The target was a cupin type-2 domain-containing protein from Actinomycetes.

Target sequence: MSVVVRPVVHGMHGARFESFVAPSRGSAELCAWRTVLESEQIGTAHRVDREEVFLVLTGGPECELDGRRHTLAAGSVVHVPAGSRVRLDNPGSAEATVWVTAPAGLTAVTDSGETITPPWAR

Starting minibinder sequence: MTRAEAEARLLRAAERVDREGNEEAYFLLYQALRARRRHGRLSPEQKAIARRHYDGFVRSHPDFKGAYERLLQ

Co-folded model of the target and the binder:
């Protein structure tokens, strides 16, 4: 059943990822999840090996993309090229939620060189 | 996470900032302070740790200056 899918919830580095579409749930090429940032949450800076698209659903998160900061609002869209350094922050007092669509099976690397194999993308 | 685990995490994060002093280390320190704060006010020793790293944190994460200060309340 591809309609009305309850997400699988994952936590990592203090953020919550609600996975709706992933290969483990039947997709072939795409994954999609909702990132939930609590108030005053700093995101993990990372580089992904595949491009991503962010759509802000709620709140006013900030996106640092390749050293430039962008204040976002509901409806804002960010294209993150493969290999770009990205961080989503929520310096505000309200929860922020961001929809992410990306190719399945992506991997990420943190500034310290830690490899992240996101379970929400598999 | 227990209070004891949060306290240990805070000490490790502070040691990492002392060693590395980079954006990621300050991020981890902030996360550890938030986790510890869920168990009540910081001890005087823990506040001293946070104050010692204040300037470096604010340089790395300027939009979170106020959030950091509130953890010390």
């Amino acid at each position: 059943m591809s309609v009305v899918v309850r997400p699988v919830v994952h936590g990592m580095h203090g953020a919550r990822f609600e996975s709706f579409v992933a290969p483990s749930r039947g997709s072939a090429e795409l994954c999609a999840w909702r990132t939930v940032l609590e108030s005053e949450q700093i995101g993990t800076a990372h580089r992904v090996d595949r491009e991503e698209v962010f759509l802000v659903l709620t709140g006013g998160p900030e996106c640092e993309l390749d050293g430039r900061r962008h204040t976002l609002a509901a409806g804002s869209v960010v294209h993150v090229p493969a290999g770009s350094r990205v961080r989503l922050d929520n310096p505000g007092s309200a929860e922020a939620t961001v929809w992410v669509t990306a190719p399945a099976g992506l991997t990420a690397v943190t500034d310290s060189g830690e490899t992240i194999t996101p379970p929400w993308a598999r | 996470m227990t209070r004891a685990e949060a306290e240990a995490r805070l000490l490790r994060a502070a040691e990492r900032v002392d060693r590395e002093g980079n954006e990621e280390a300050y991020f981890l320190l902030y996360q550890a302070l938030r986790a510890r704060r869920r168990h009540g006010r910081l001890s005087p020793e823990q506040k001293a740790i946070a104050r010692r790293h204040y300037d470096g944190f604010v340089r790395s994460h300027p939009d979170f200056k106020g959030a950091y200060e509130r953890l010390l309340q």

Every structure and effect described here came from computational prediction rather than measurement.

The first step, E24R in the binder's second helix, probably made a worse binder than the start. E24 had hydrogen-bonded to target S112, including its backbone, while lying near the like-charged target E114. Arginine might have seemed a better neighbour for that acid, but the variant could not be placed on the target with confidence. Losing the hydrogen-bond acceptor was one possible cause. The start remained the running best.

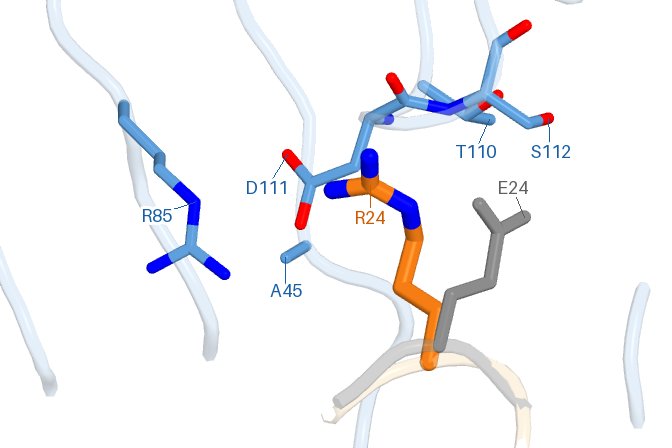
E24R laid onto the earlier pose near target T110, D111 and S112, with the old side chain gray, the new one orange and target residues blue. These views use one predicted model apiece and draw its polar contacts as dashes; some don't hold up in repeat predictions, and the text doesn't count them.

In the modelled complex, Q31M, on the same helix, was a strongly affinity-reducing substitution. Binder Q31 had hydrogen-bonded to target Q41 and the backbone of target H13. Methionine is similar in size but lacks the amide that made those bonds, which may explain the loss, although no reliable pose was available to check. Glutamine stayed.

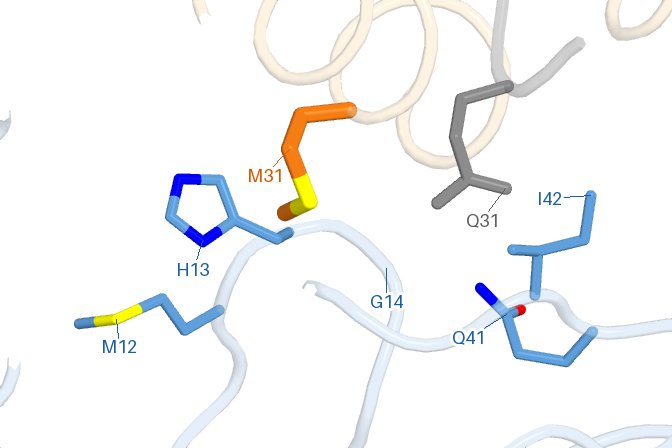
Q31M laid onto the earlier pose near target H13, Q41 and I42.

Following F27A, also in helix 2, the target was predicted to be bound far better than by the running best. Binder F27 had rested against target I42, G43 and T44, whereas alanine touched only I42. Binder Q31 traded its bond to target Q41 for packing and a backbone hydrogen bond at I42, and binder R16 gained a hydrogen bond to target S112. The bulky ring had perhaps kept the helix from settling, a reminder that a contact is not always a benefit. F27A was carried forward.

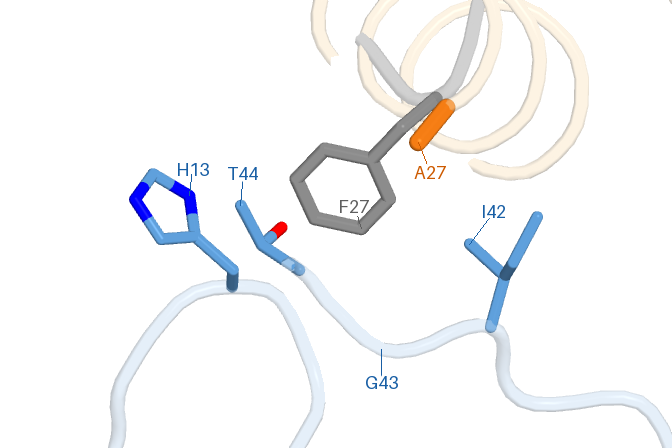
F27A beside target I42, G43 and T44.

Much weaker binding was computed for A27L with F57H. Leucine still reached target I42, but histidine in helix 3 lost the contact that binder F57 had made there, and the new contacts of binder R16 and Q31 disappeared. Either renewed bulk at 27 or a more polar ring beside the hydrophobic I42 could have been responsible. Neither substitution was kept.

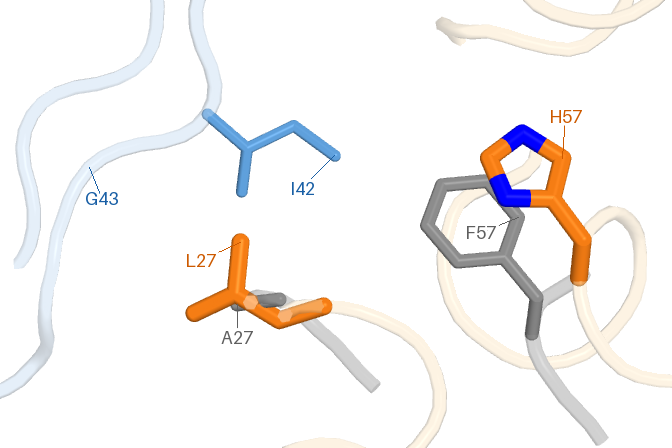
A27L and F57H beside target I42 and G43.

Predicted binding after H61F and D63S, in the loop following helix 3, was better than that of the running best. Binder H61 had touched target I42 and hydrogen-bonded to target R87; phenylalanine lay against both. Binder D63 had formed a salt bridge with target R69 but sat near the like-charged target E62. Serine gave up the bridge, hydrogen-bonded to E62 and stayed against target P91. Binder P62 also met target R69, while binder R16 and A27 lost contacts. Better hydrophobic packing or relief of repulsion could have helped, and this step did not separate them. Both substitutions joined F27A in the running best.

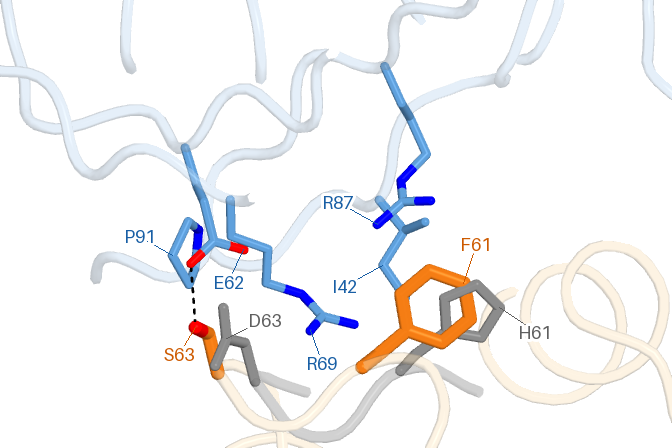
H61F and D63S among target I42, E62, R69, R87 and P91.

The next step, R16Q with S63R, was probably a neutral change. Binder R16, in helix 1, had only grazed target S112, and glutamine made no lasting contact. Arginine at 63 formed a salt bridge with target E62 but approached the positive target R69, so attraction and repulsion may have cancelled. Binder R34 gained a bridge to target E38, while binder P62 left R69. The pair was not kept.

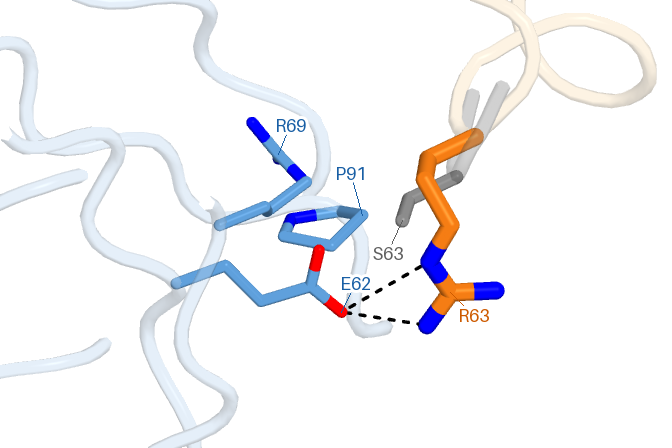
S63R near target E62, R69 and P91.

For the binder in complex with the target, R34Y with F64E was predicted to reduce affinity greatly. Binder R34, in helix 2, had hydrogen-bonded to the backbone of target S39 and E40. Binder F64, in the loop, had nestled among target E40, Q41, I42, D89, N90 and P91. The variant had no dependable pose. A carboxylate would plausibly suit that partly hydrophobic, partly acidic site poorly, but either substitution could have done the damage, and both were dropped.

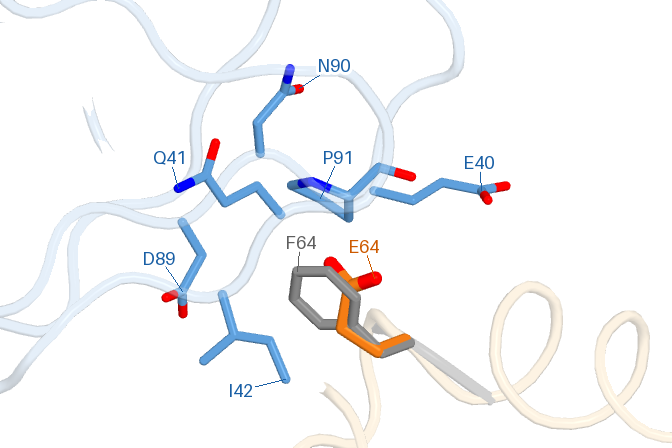
F64E laid onto the earlier pose near target E40, I42, D89 and P91.

Following F64L alone, the target was expected to be bound less well than by the running best. Leucine retained target E40, I42 and P91 but no longer reached Q41, D89 or N90, and binder F57 lost its hold on I42. Hydrophobicity alone seemed insufficient without the breadth of the aromatic ring, so F64 stayed.

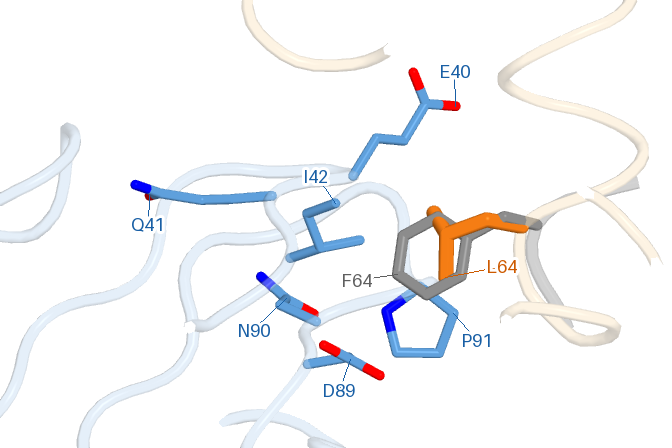
F64L among target E40, Q41, I42, D89, N90 and P91.

Essentially unaltered binding was computed for L28A with S63D. Binder position 28, in helix 2, had no stable contact with the target before or after. Aspartate at 63 restored both the salt bridge to target R69 and the like-charge approach to target E62. Since undoing D63S cost little here, H61F probably supplied most of the earlier gain, assuming L28A masked nothing. The running best was unchanged.

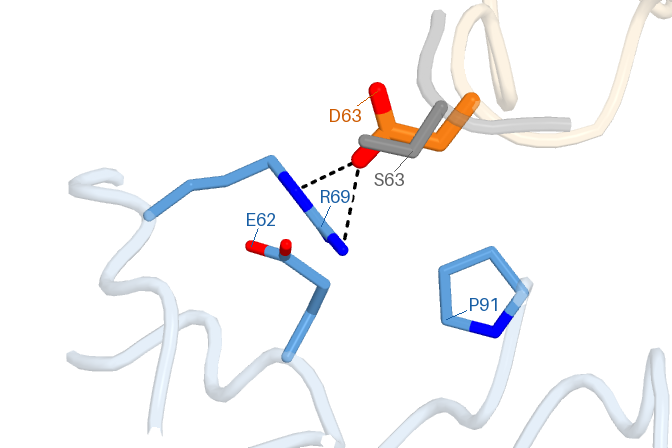
S63D near target E62, R69 and P91.

Modelled binding after S60H, in helix 3, was on par with that of the running best. Both residues hydrogen-bonded to target R69 through the binder's backbone, which probably explained why the side chain mattered little. Serine was retained.

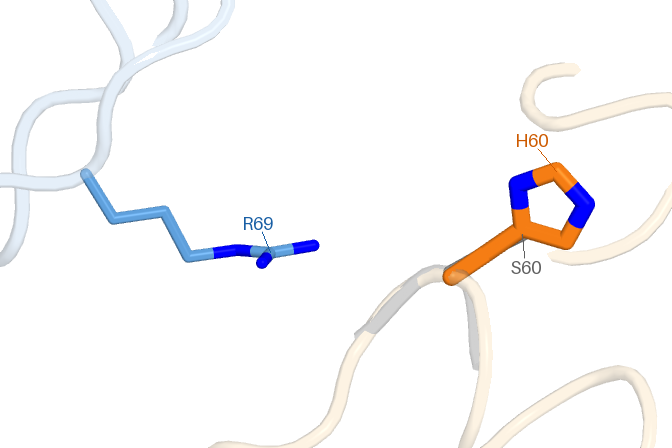
S60H beside target R69.

Q31I with R34Y probably made a far worse binder. Binder position 31 only brushed target I42, as either glutamine or isoleucine. Tyrosine at 34 scarcely reached target S39, losing arginine's bonds to the backbone of S39 and E40 and its packing against E40. The contacts pointed toward R34Y, but Q31M had already shown position 31 to be sensitive in the starting design, so the cause remained uncertain. Both were discarded.

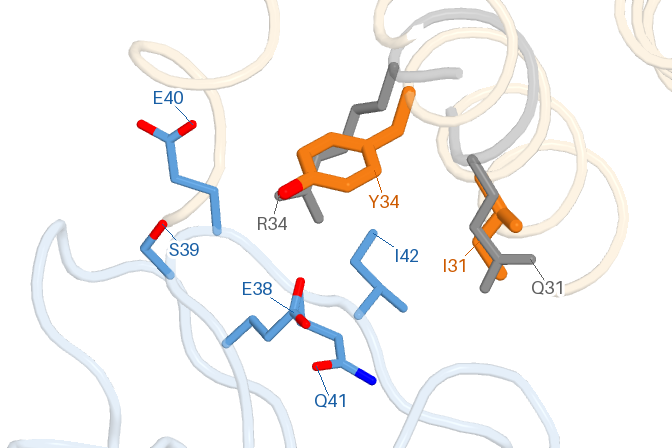
Q31I and R34Y along target S39, E40, Q41 and I42.

In the predicted complex, D55E with S60H was an affinity-neutral change. Neither acid at binder position 55, in helix 3, engaged the target steadily, and histidine at 60 again kept the main-chain bond to target R69. Neither was carried forward.

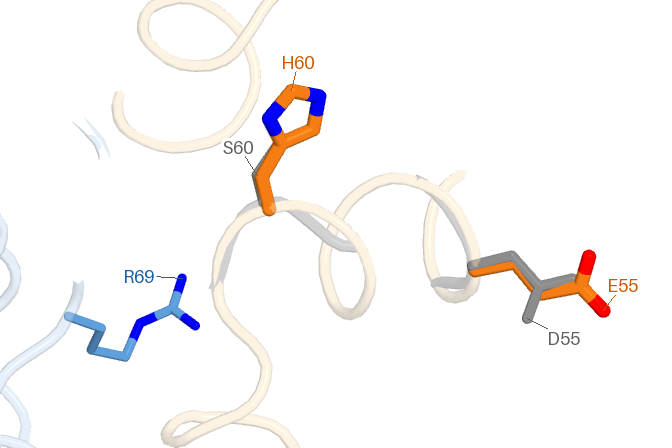
D55E and S60H, with target R69.

Following R34K, the target was predicted to be bound about as well as by the running best. Lysine lost the packing against target E40 but preserved the hydrogen bonds to the backbone of S39 and E40. This suggested that a long, flexible, positive donor mattered more than arginine's particular shape. The running best kept R34.

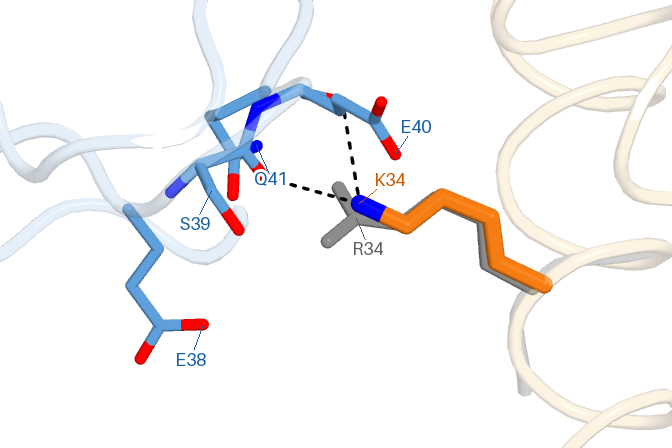
R34K beside target E38, S39 and E40.

Far weaker binding was computed for F64A. Alanine barely reached target I42 and gave up the rest of the ring's contacts. Binder R34 lost its bond to the target E40 backbone, binder P62 left target R69, and binder S63 lost its bond to target E62. New hydrogen bonds from binder R16 and E24 to target S112 and T110, respectively, evidently did not compensate. The order of phenylalanine, leucine, then alanine suggested that filling this site supported the surrounding interface. F64 stayed.

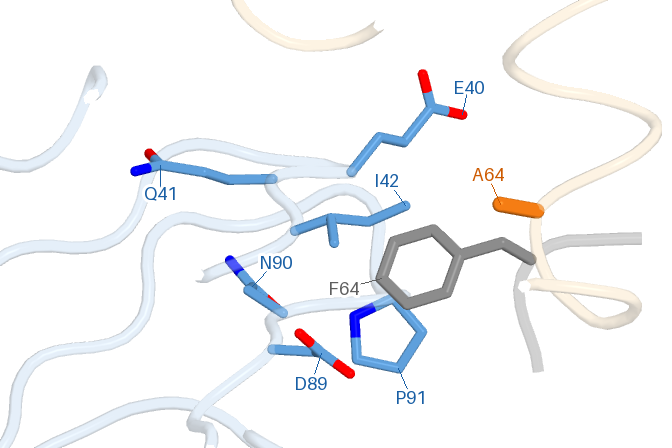
F64A among target E40, Q41, I42, D89, N90 and P91.

Expected binding after R16Y and Y30L was far worse than that of the running best. Binder position 16 lost only a glancing contact with target S112. In helix 2, leucine at 30 still touched target I42 but could not replace tyrosine's hydrogen bond to the target E40 backbone. Binder R34 also let go of that backbone, forming a salt bridge with E40 instead. Y30L was the likelier cause, though it was not tested alone, and the pair was dropped.

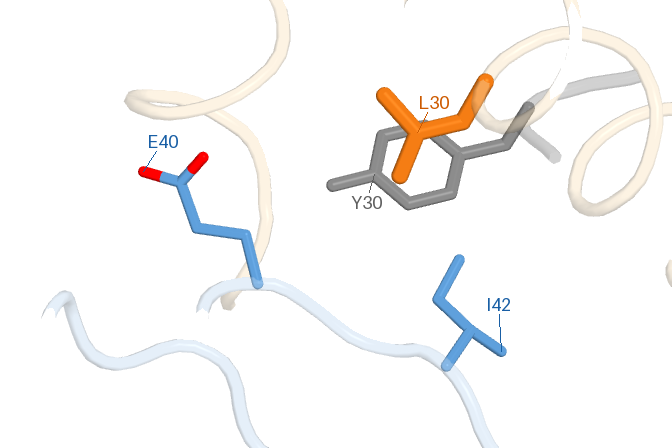
Y30L beside target E40 and I42.

S60D with S63R was probably a neutral change. Aspartate at 60 lost the main-chain bond to target R69, and binder P62 lost its contact there too. Meanwhile, binder R63 and R34 formed salt bridges with target E62 and E38, respectively. Either these gains offset the losses or the R69 contacts contributed little. Neither substitution was kept.

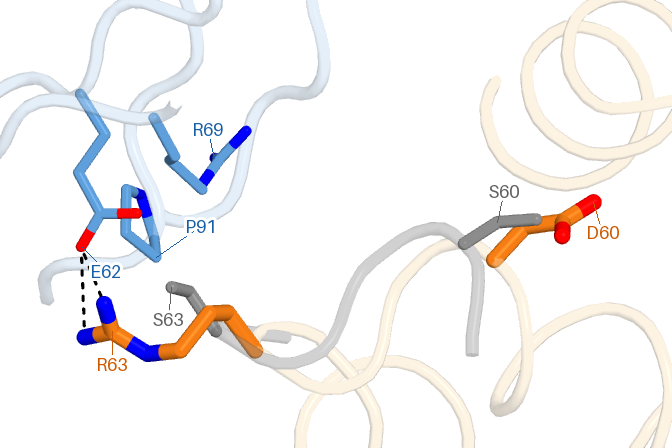
S60D and S63R near target E62, R69 and P91.

The best design overall carried F27A, H61F and D63S. It was predicted to bind far better than the start, with a confidently modelled interface.

Final sequence: MTRAEAEARLLRAAERVDREGNEEAYALLYQALRARRRHGRLSPEQKAIARRHYDGFVRSFPSFKGAYERLLQ

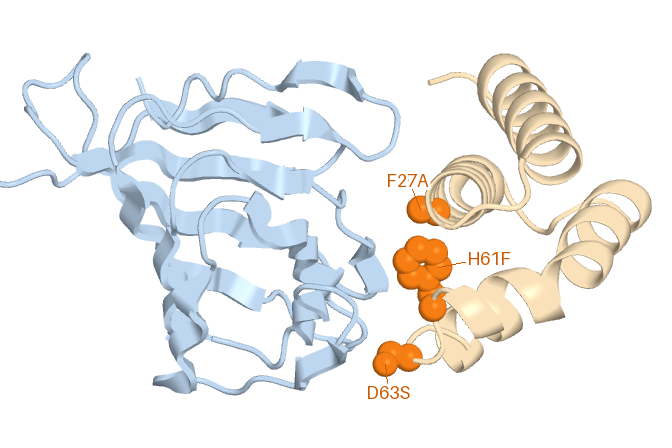
The whole final complex, with the target pale blue, the binder pale orange and the side chains that differ from the start as orange spheres.

The predictions favored a binder that surrounded target I42 with aromatic side chains: Y30, F57, F61 and F64. The evidence was clearest at binder position 64, where smaller residues fared progressively worse. They also favored hydrogen bonds to the backbone of target S39 and E40, supplied by arginine or lysine at binder position 34 and, for E40, by tyrosine at 30. Position 27 was best kept small. Salt bridges from binder E23 to target R85 and R87, and from binder R70 to target E40, were present in the final design but were never tested.

Binder positions 28, 55, 60 and 63 tolerated the substitutions tried. The changes to avoid were bulk at 27, a smaller side chain at 64 and, at least in the starting design, arginine at 24 or methionine at 31. Leucine at 30, tyrosine at 34, histidine at 57 and glutamate at 64 were also suspect, although each appeared only alongside another substitution.